The target was a sigma-70-like protein from Dinghuibacter, possibly a single domain of it.

Target sequence: MPDGQLVALLVKGDFAAYGQLIRRHQLLINKLGFVLTGDRKRASELVVATLMVLWTEREKVKDTIPFPCYLLELIVRLHKRNPPYLSDN

Starting nanobody (VHH), numbered sequentially along the chain: EVQLVESGGGLVQAGGSLRLSCAASGSTISNNFMRWYRQAPGKQRELVASIFPGDFTTYVDSVKGRFTISRDNAENTLYLQMNSLKPEDTAVYYCWDLQASPNGGKYWGQGTQVTVSS

Computed backbone of the complex, before any changes:
């Protein structure tokens, strides 16, 4: 199933589409996390936060750009904020 | 209210296995973001594994291939299967749950001790 169809399902809250988009693009987002942070532990935290925000803001996902480009925009935006969703104290 | 109770910890020899349970009450955990964390003496609490809506899972490098996070929606319970345990896995293990509205918020369990002897 093309990314565009999966994104349409994700926007509607489809769990299987969310999981398939993550699995398909996991290598990319992991590499982006490491490039941005320079540290495996911080990269993992940023990636997890990005995937959480992808779900919680799923209604805002753009279907007018390739999904990998949207992931890049999202992880960069989160990186530029102070370390965010994983401060669990 | 929402409560998380961990169990299944204990003393085990290196190379052994344990299965931790996190029983949730006061709300369902199906399709929530959930995590296992651990804290060794004198160290900061660290992420171990995460499970996402739709049951996609992630792990920190030090536990990949050895630990498996899962959940049973019928039992309302999160699990951590820990195989090939090492002394450096010794820690208090905590369950963490992110609840959607109206019960929104982050919830922690009280922890269960895992001790791995050499």
């Amino acid at each position: 199933m093309p990314d565009g169809q999966l994104v349409a399902l994700l926007v509607k809250g489809d769990f299987a589409a969310y999981g398939q988009l993550i699995r398909r693009h996991q290598l990319l987002i992991n590499k982006l996390g490491f490039v941005l942070t320079g540290d495996r532990k911080r990269a993992s935290e940023l990636v997890v936060a990005t995937l959480m925000v992808l779900w919680t803001e799923r209604e805002k996902v753009k279907d007018t750009i390739p999904f990998p480009c949207y992931l890049l925009e999202l992880i960069v935006r989160l990186h530029k904020r102070n370390p965010p969703y994983l401060s669990d104290n | 209210e929402v409560q998380l109770v961990e169990s299944g910890g204990g003393l085990v020899q290196a190379g052994g296995s344990l299965r931790l349970s996190c029983a949730a009450s006061g709300s369902t955990i199906s399709n929530n973001f959930m995590r296992w964390y651990r804290q060794a003496p004198g160290k900061q609490r660290e992420l171990v594994a995460s499970i996402f809506p739709g049951d996609f899972t992630t792990y920190v490098d030090s536990v990949k291939g050895r630990f498996t996070i899962s959940r049973d929606n019928a039992e309302n319970t999160l699990y951590l299967q820990m195989n090939s345990l090492k002394p450096e896995d010794t820690a208090v293990y905590y369950c963490w749950d992110l609840q959607a509205s109206p019960n929104g918020g982050k919830y922690w369990g009280q922890g269960t001790q895992v001790t791995v002897s050499s």

All structures and binding outcomes described here were computed rather than measured.

## Step 1: N31F, R35Y and T58R

In the binder, Asn31 of CDR1 rested against target Phe15, Arg35 of CDR1 grazed target Val48, Met52 and Leu86, and Thr58 of CDR2 just reached target Val48. With N31F, R35Y and T58R together, predicted binding was greatly reduced. The variant could not be placed reliably, and no single mutation could be blamed. The starting sequence remained the working design.

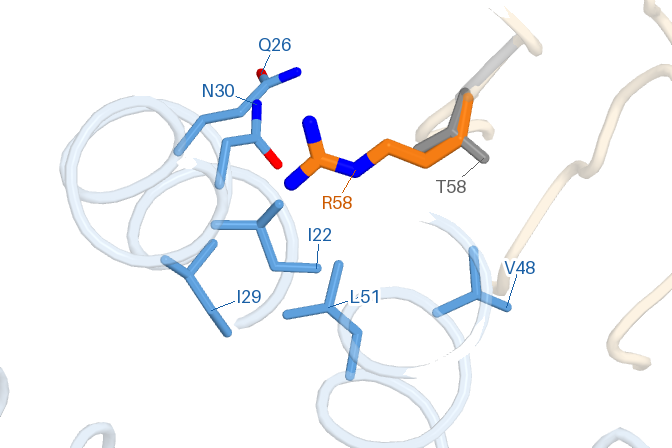
T58R overlaid on the earlier pose, with the old side chain gray, the new one orange, and target residues including Gln26, Val48 and Leu51 blue. Dashes in these pictures mark polar contacts in a single prediction; the description keeps to bonds found in a majority of the models.

## Step 2: F52E

F52E put a carboxylate in place of the CDR2 ring that lay against target Tyr18 and Leu51. The variant was predicted to bind far worse. Its pose was uncertain, plausibly because a charged group suits this nonpolar patch poorly.

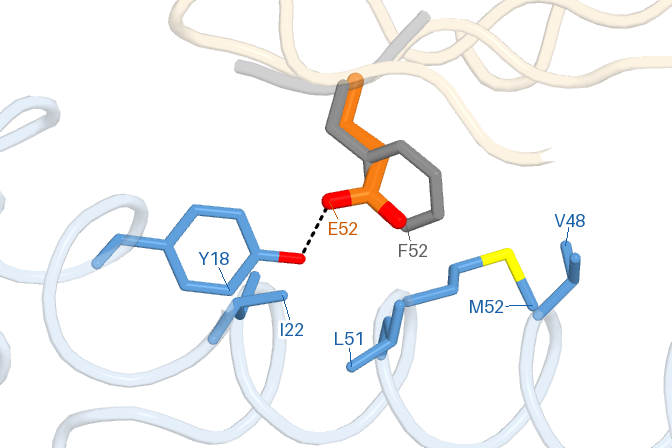
F52E beside target Tyr18, Val48 and Leu51.

## Step 3: T58V

Binder Thr58, at the edge of target Val48, traded its hydroxyl for a methyl in T58V. The result was inferior by the score and was set aside. No dependable pose emerged, so contacts could not explain the cost in this design.

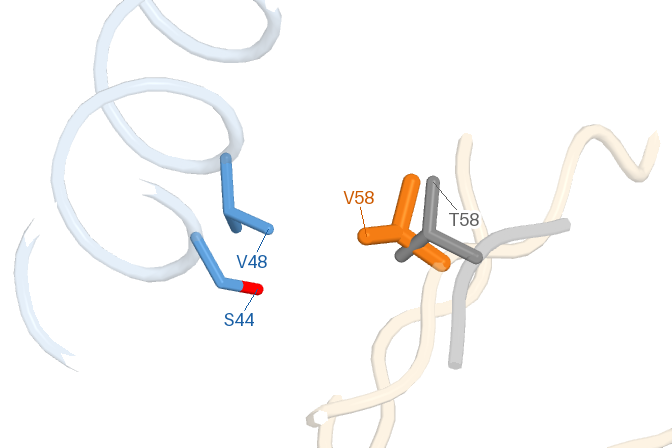
T58V near target Ser44 and Val48.

## Step 4: P53F

P53F replaced the CDR2 proline nestled against target Phe15 and Trp55. It was predicted to destabilize the complex severely, and the binding mode was unresolved. Proline's compact, rigid ring may have shaped the loop in a way that a bulky phenylalanine could not.

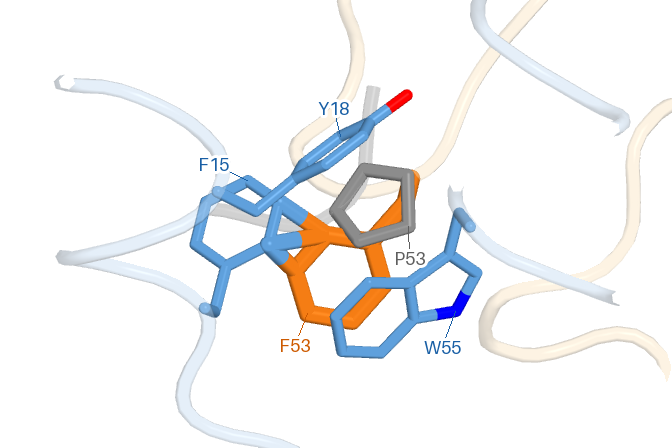
P53F with target Phe15, Tyr18 and Trp55.

## Step 5: G54F, T58F and K106Y

G54F and T58F in CDR2 and K106Y in CDR3 put aromatic rings where the binder had only brushed target Phe15, Val48 and Asp88, respectively. Predicted binding was sharply reduced. No trustworthy pose was found, and the added rings may simply have lacked room.

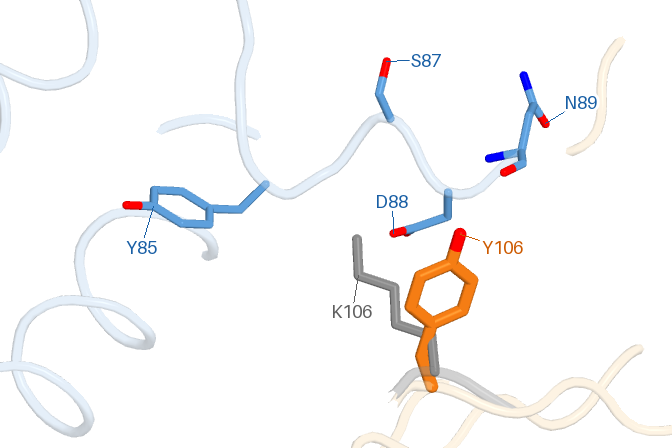
K106Y overlaid on the earlier pose, near target Tyr85, Ser87 and Asp88.

## Step 6: N31V

N31V made the binder's Asn31, which leaned on target Phe15, nonpolar and branched. By the score, this was far inferior. The new contacts could not be established, but valine may have disturbed a CDR1 conformation that asparagine supported.

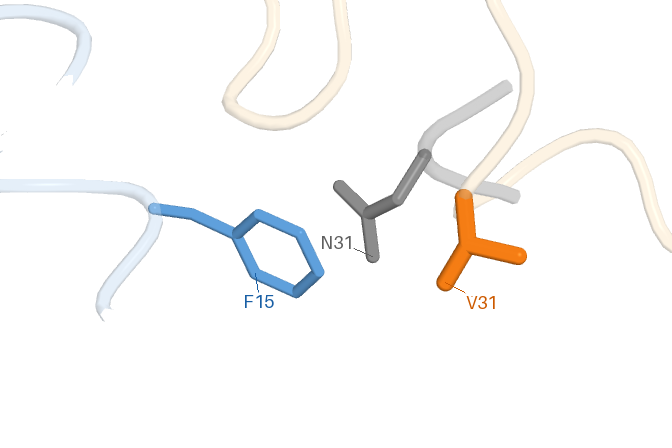
N31V overlaid on the earlier pose, beside target Phe15.

## Step 7: K106V

Binder Lys106 made only glancing contact with target Asp88 before K106V shortened it and removed its charge. The variant was predicted to bind much worse and had no reliable placement. So faint a contact did not explain the loss, though longer-range charge attraction or CDR3 shape might have mattered.

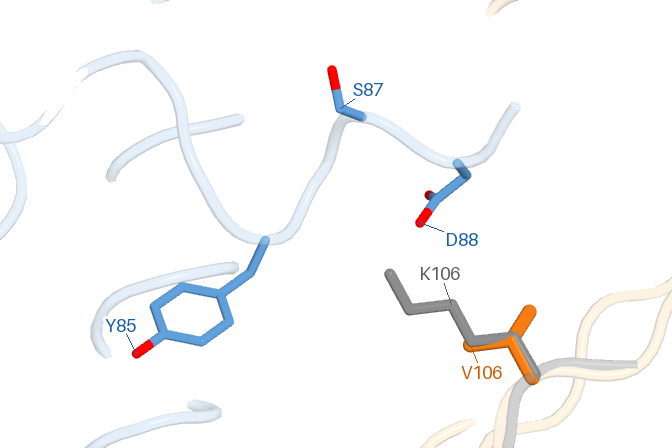
K106V overlaid on the earlier pose, near target Tyr85, Ser87 and Asp88.

## Step 8: T58P

T58P introduced proline where the binder's threonine skimmed target Val48. The complex was predicted to be strongly destabilized, and its geometry was uncertain. Proline restricts the backbone and lacks an amide hydrogen, which could have distorted the strand leaving CDR2.

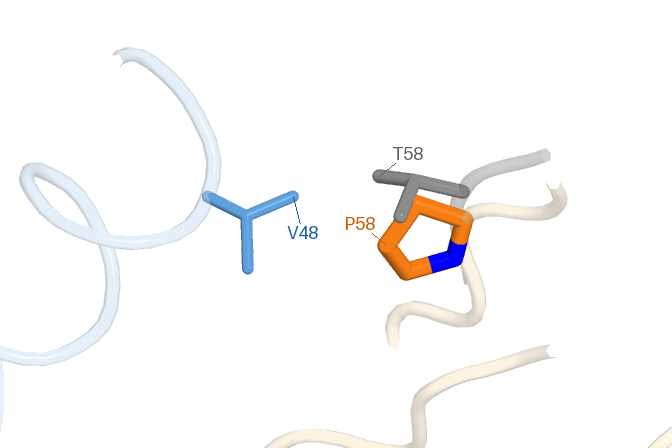
T58P next to target Val48.

## Step 9: N31R

N31R exchanged the binder's small amide beside target Phe15 for a long, positive side chain. Predicted binding was reduced. Arg31 still lay against Phe15, but the binder's framework Trp108 no longer packed against target Asp88. The larger residue may have altered how the binder sat, though the link to the outcome was unclear.

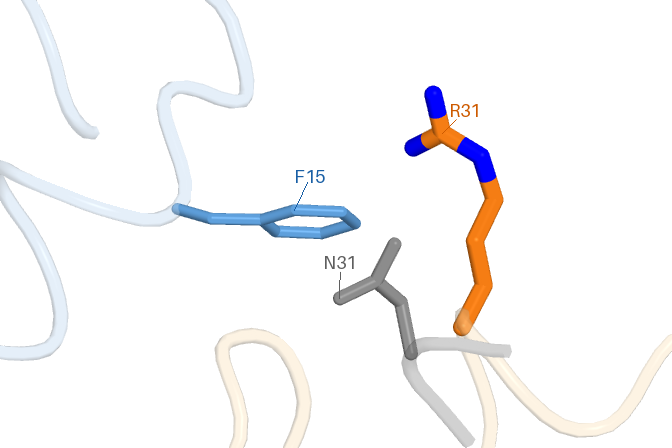
N31R against target Phe15.

## Step 10: G54M, W96H and K106I

Binder Gly54, Trp96 of CDR3 and Lys106 lightly touched target Phe15, Met52 and Asp88, respectively. Combining G54M, W96H and K106I gave a design far inferior by the score. It had no credible pose. Losing Lys106 had been costly in step 7 and may have contributed again.

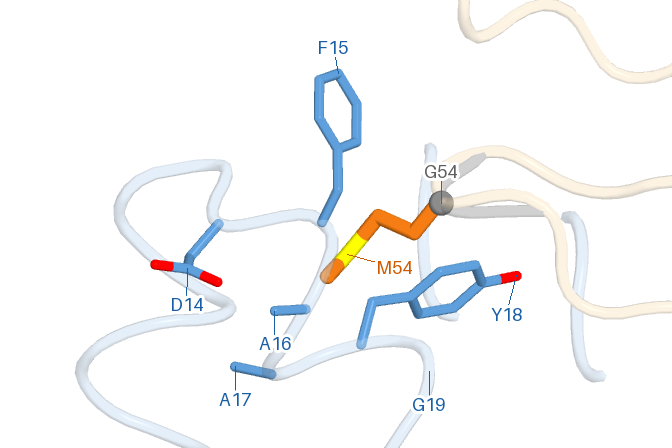
G54M overlaid on the earlier pose, near target Phe15, Tyr18 and Gly19.

## Step 11: F52Q

F52Q substituted a neutral amide for the binder ring that contacted target Tyr18 and Leu51. This variant was predicted to bind far worse. As with glutamate, no pose was dependable, suggesting that loss of the nonpolar ring was damaging even without an added charge.

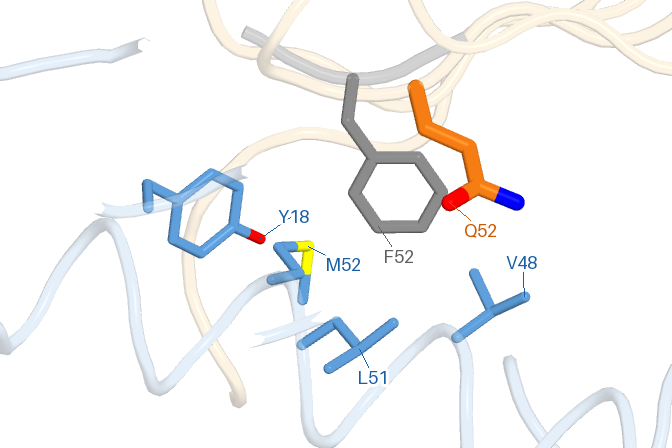
F52Q with target Tyr18, Val48, Leu51 and Met52.

## Step 12: R35F, F52G and G54D

R35F removed the binder's charge near target Val48, Met52 and Leu86, F52G deleted the ring against target Tyr18 and Leu51, and G54D added an acid beside target Phe15. Together they were predicted to destabilize the complex greatly. The interface was unresolved, and steps 2 and 11 suggested that losing Phe52 could have been enough.

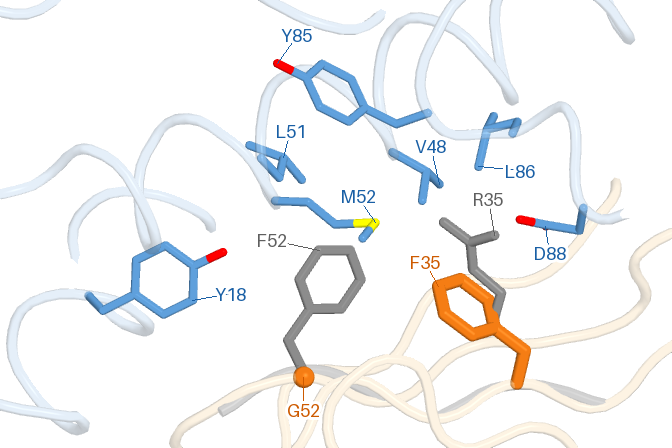
R35F and F52G overlaid on the earlier pose, among target Tyr18, Val48, Leu51, Met52 and Leu86.

## Step 13: N31P, R35Y and F56L

F56L replaced the CDR2 ring lying on target Ile22 and Arg23. It came with N31P, at the contact with target Phe15, and R35Y, at the fringe of target Val48, Met52 and Leu86. Predicted binding was heavily reduced. With no reliable pose, a constrained CDR1 and lost aromatic surface in CDR2 were only possible explanations.

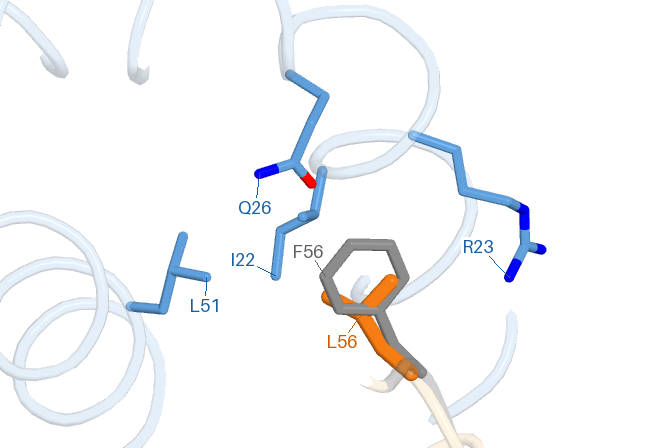
F56L beside target Ile22, Arg23, Gln26 and Leu51.

## Step 14: F52H, G54F and F56Y

F52H, G54F and F56Y all fell in CDR2, where Phe52 met target Tyr18 and Leu51, Gly54 grazed target Phe15, and Phe56 covered target Ile22 and Arg23. The variant was far inferior by the score, leaving the starting sequence as the working design. Its placement was uncertain. The more polar ring at position 52 was a plausible liability, but the effects could not be separated.

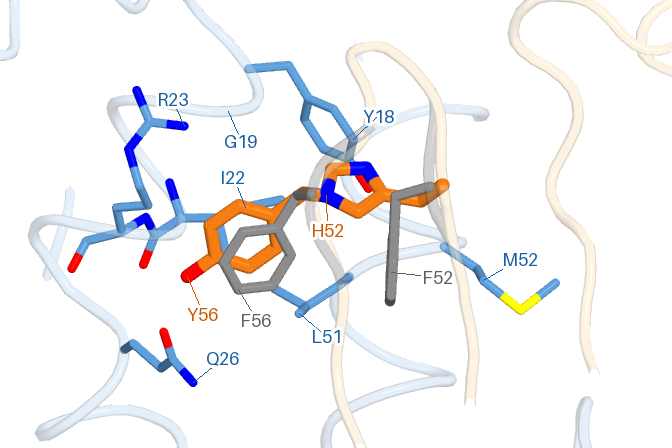
F56Y and F52H overlaid on the earlier pose, near target Tyr18, Ile22, Arg23 and Leu51.

## Step 15: F56Y, T57I and L98R

F56Y added a hydroxyl to the binder ring on target Ile22 and Arg23. T57I changed a CDR2 neighbor with no persistent target contact, and L98R changed a CDR3 residue that just reached target Met52. The variant was predicted to bind far better and became the working design.

Tyr56 kept the old contacts, extended to target Leu51 and Gln26, and hydrogen-bonded to Gln26. Arg98 settled against target Met52, while Ile57 still made no lasting contact. The backbones of binder Gly54 and Ala100 gained hydrogen bonds to target Arg23 and Trp55, respectively, and Ala100 also packed against Trp55. Packing was lost between binder Pro53 and target Trp55, and between binder Trp108 and target Asp88.

Tyrosine plausibly helped by adding a polar bond while keeping the ring, and arginine by offering a longer chain to lie along methionine. No mutation was tested alone, so the credit belonged to the set.

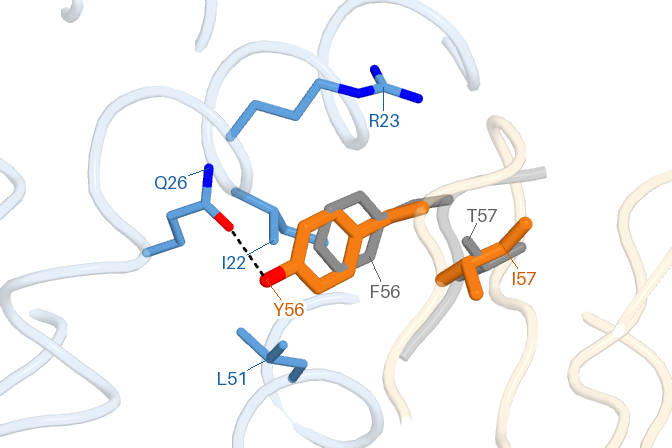
F56Y and T57I with target Ile22, Arg23, Gln26 and Leu51.

## Step 16: N31W, Y56N and W96S

In the new working design, N31W enlarged the residue on target Phe15, Y56N removed the ring contacting target Ile22, Arg23, Gln26 and Leu51, and W96S shrank the residue brushing target Met52. Predicted binding was greatly reduced, and the mutations were dropped. No pose could be trusted. Asparagine was probably too short to replace Tyr56's packing and its hydrogen bond to Gln26, though the other changes may also have hurt.

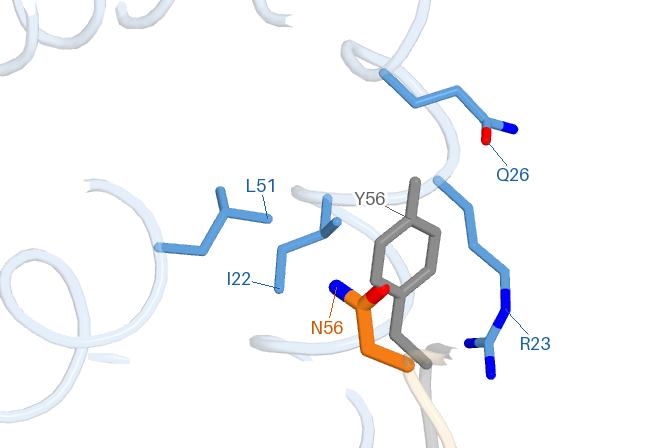
Y56N overlaid on the earlier pose, near target Ile22, Arg23, Gln26 and Leu51.

## Step 17: T58V

Binder Thr58 still only grazed target Val48 when T58V was applied again, now alongside Tyr56, Ile57 and Arg98. The result was superior by the score and became the working design. Val58 packed against target Val48, a nonpolar pairing that likely suited a methyl better than a hydroxyl. The same mutation had been unfavorable in step 3, so the changes from step 15 may have positioned CDR2 to use it.

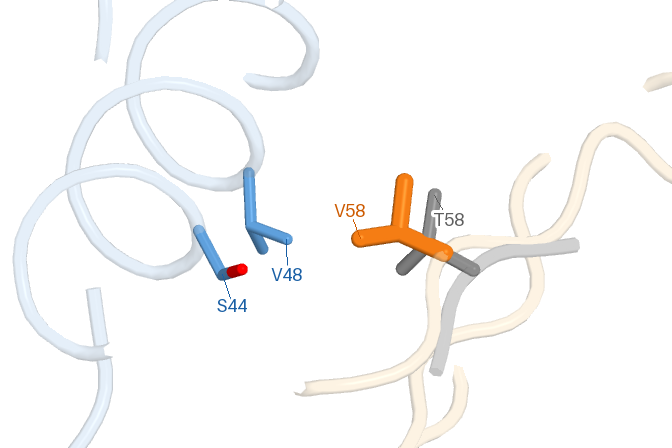
T58V beside target Ser44 and Val48.

## Step 18: R35W, D55N and V58I

By this point, binder Arg35 and Val58 both rested on target Val48, and the backbone of Asp55 in CDR2 hydrogen-bonded to target Arg23. R35W, D55N and V58I together were predicted to destabilize the complex and were not kept.

The pose shifted. Trp35 lay against target Met52 and Leu86, Ile58 stayed on Val48, and Asn55 had no consistent contact. Binder Leu47 gained packing with target Ser44 and Leu86, as did binder Phe52 with target Ile22. However, binder Pro53 lost target Tyr18, Gly54 lost its bond to target Arg23, and Tyr56 lost target Leu51. The bulky tryptophan may have levered CDR2 out of its better position, although its effect was not isolated.

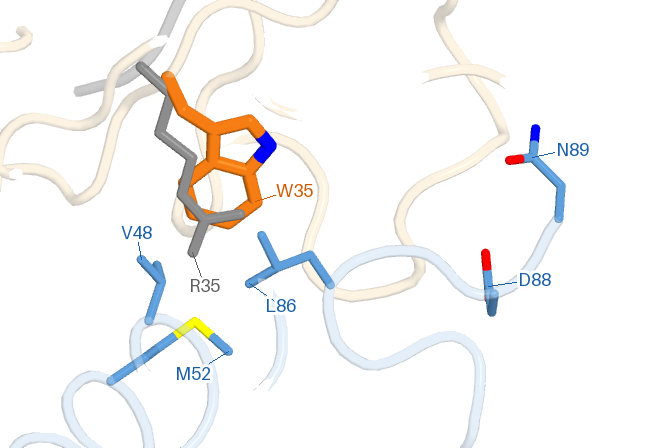
R35W among target Val48, Met52, Leu86 and Asp88.

## The resulting design

The best design came from step 17 and carried F56Y, T57I, T58V and L98R. It was predicted to bind far better than the start, with a confidently modelled interface.

Final sequence: EVQLVESGGGLVQAGGSLRLSCAASGSTISNNFMRWYRQAPGKQRELVASIFPGDYIVYVDSVKGRFTISRDNAENTLYLQMNSLKPEDTAVYYCWDRQASPNGGKYWGQGTQVTVSS

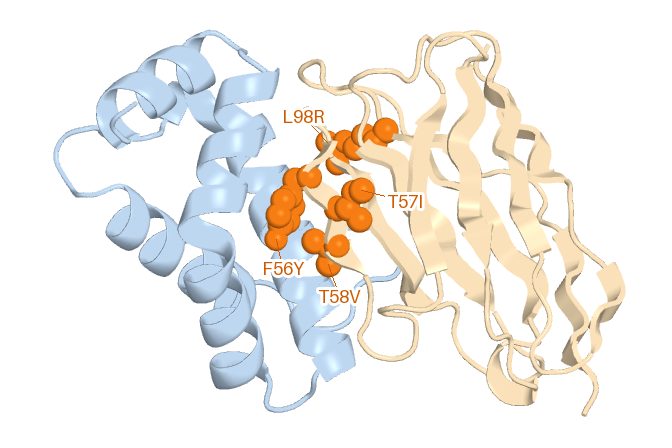
The whole final complex, with the target pale blue, the binder pale orange, and side chains that differ from the start as orange spheres.

## What the predictions favored

The predictions favored aromatic and nonpolar packing across the target's helices. Binder Phe52 covered target Tyr18, Val48 and Leu51, binder Phe33 met target Met52 and Trp55, and the compact binder Pro53 fitted against target Phe15 and Tyr18. Asparagine remained the preferred residue at binder position 31, beside target Phe15.

The favored combination had a hydroxyl-bearing ring at binder position 56, reaching target Gln26, and a long arginine at 98 along target Met52, with isoleucine at 57. Valine at 58, against target Val48, helped only in that setting. Polar contacts completed the modelled interface: binder backbone bonds to target Arg23 and Trp55, and salt bridges from framework Glu46 and Asp61 to target Lys41 and Arg40, respectively. Those acids and Phe33 were never varied.

The binder changes to avoid, by these predictions, were polar residues at 52, phenylalanine at 53, proline at 58, valine or arginine at 31, and valine at 106. Replacing Arg35, Gly54 or Trp96 also consistently accompanied worse predicted binding, but was only tried alongside other mutations.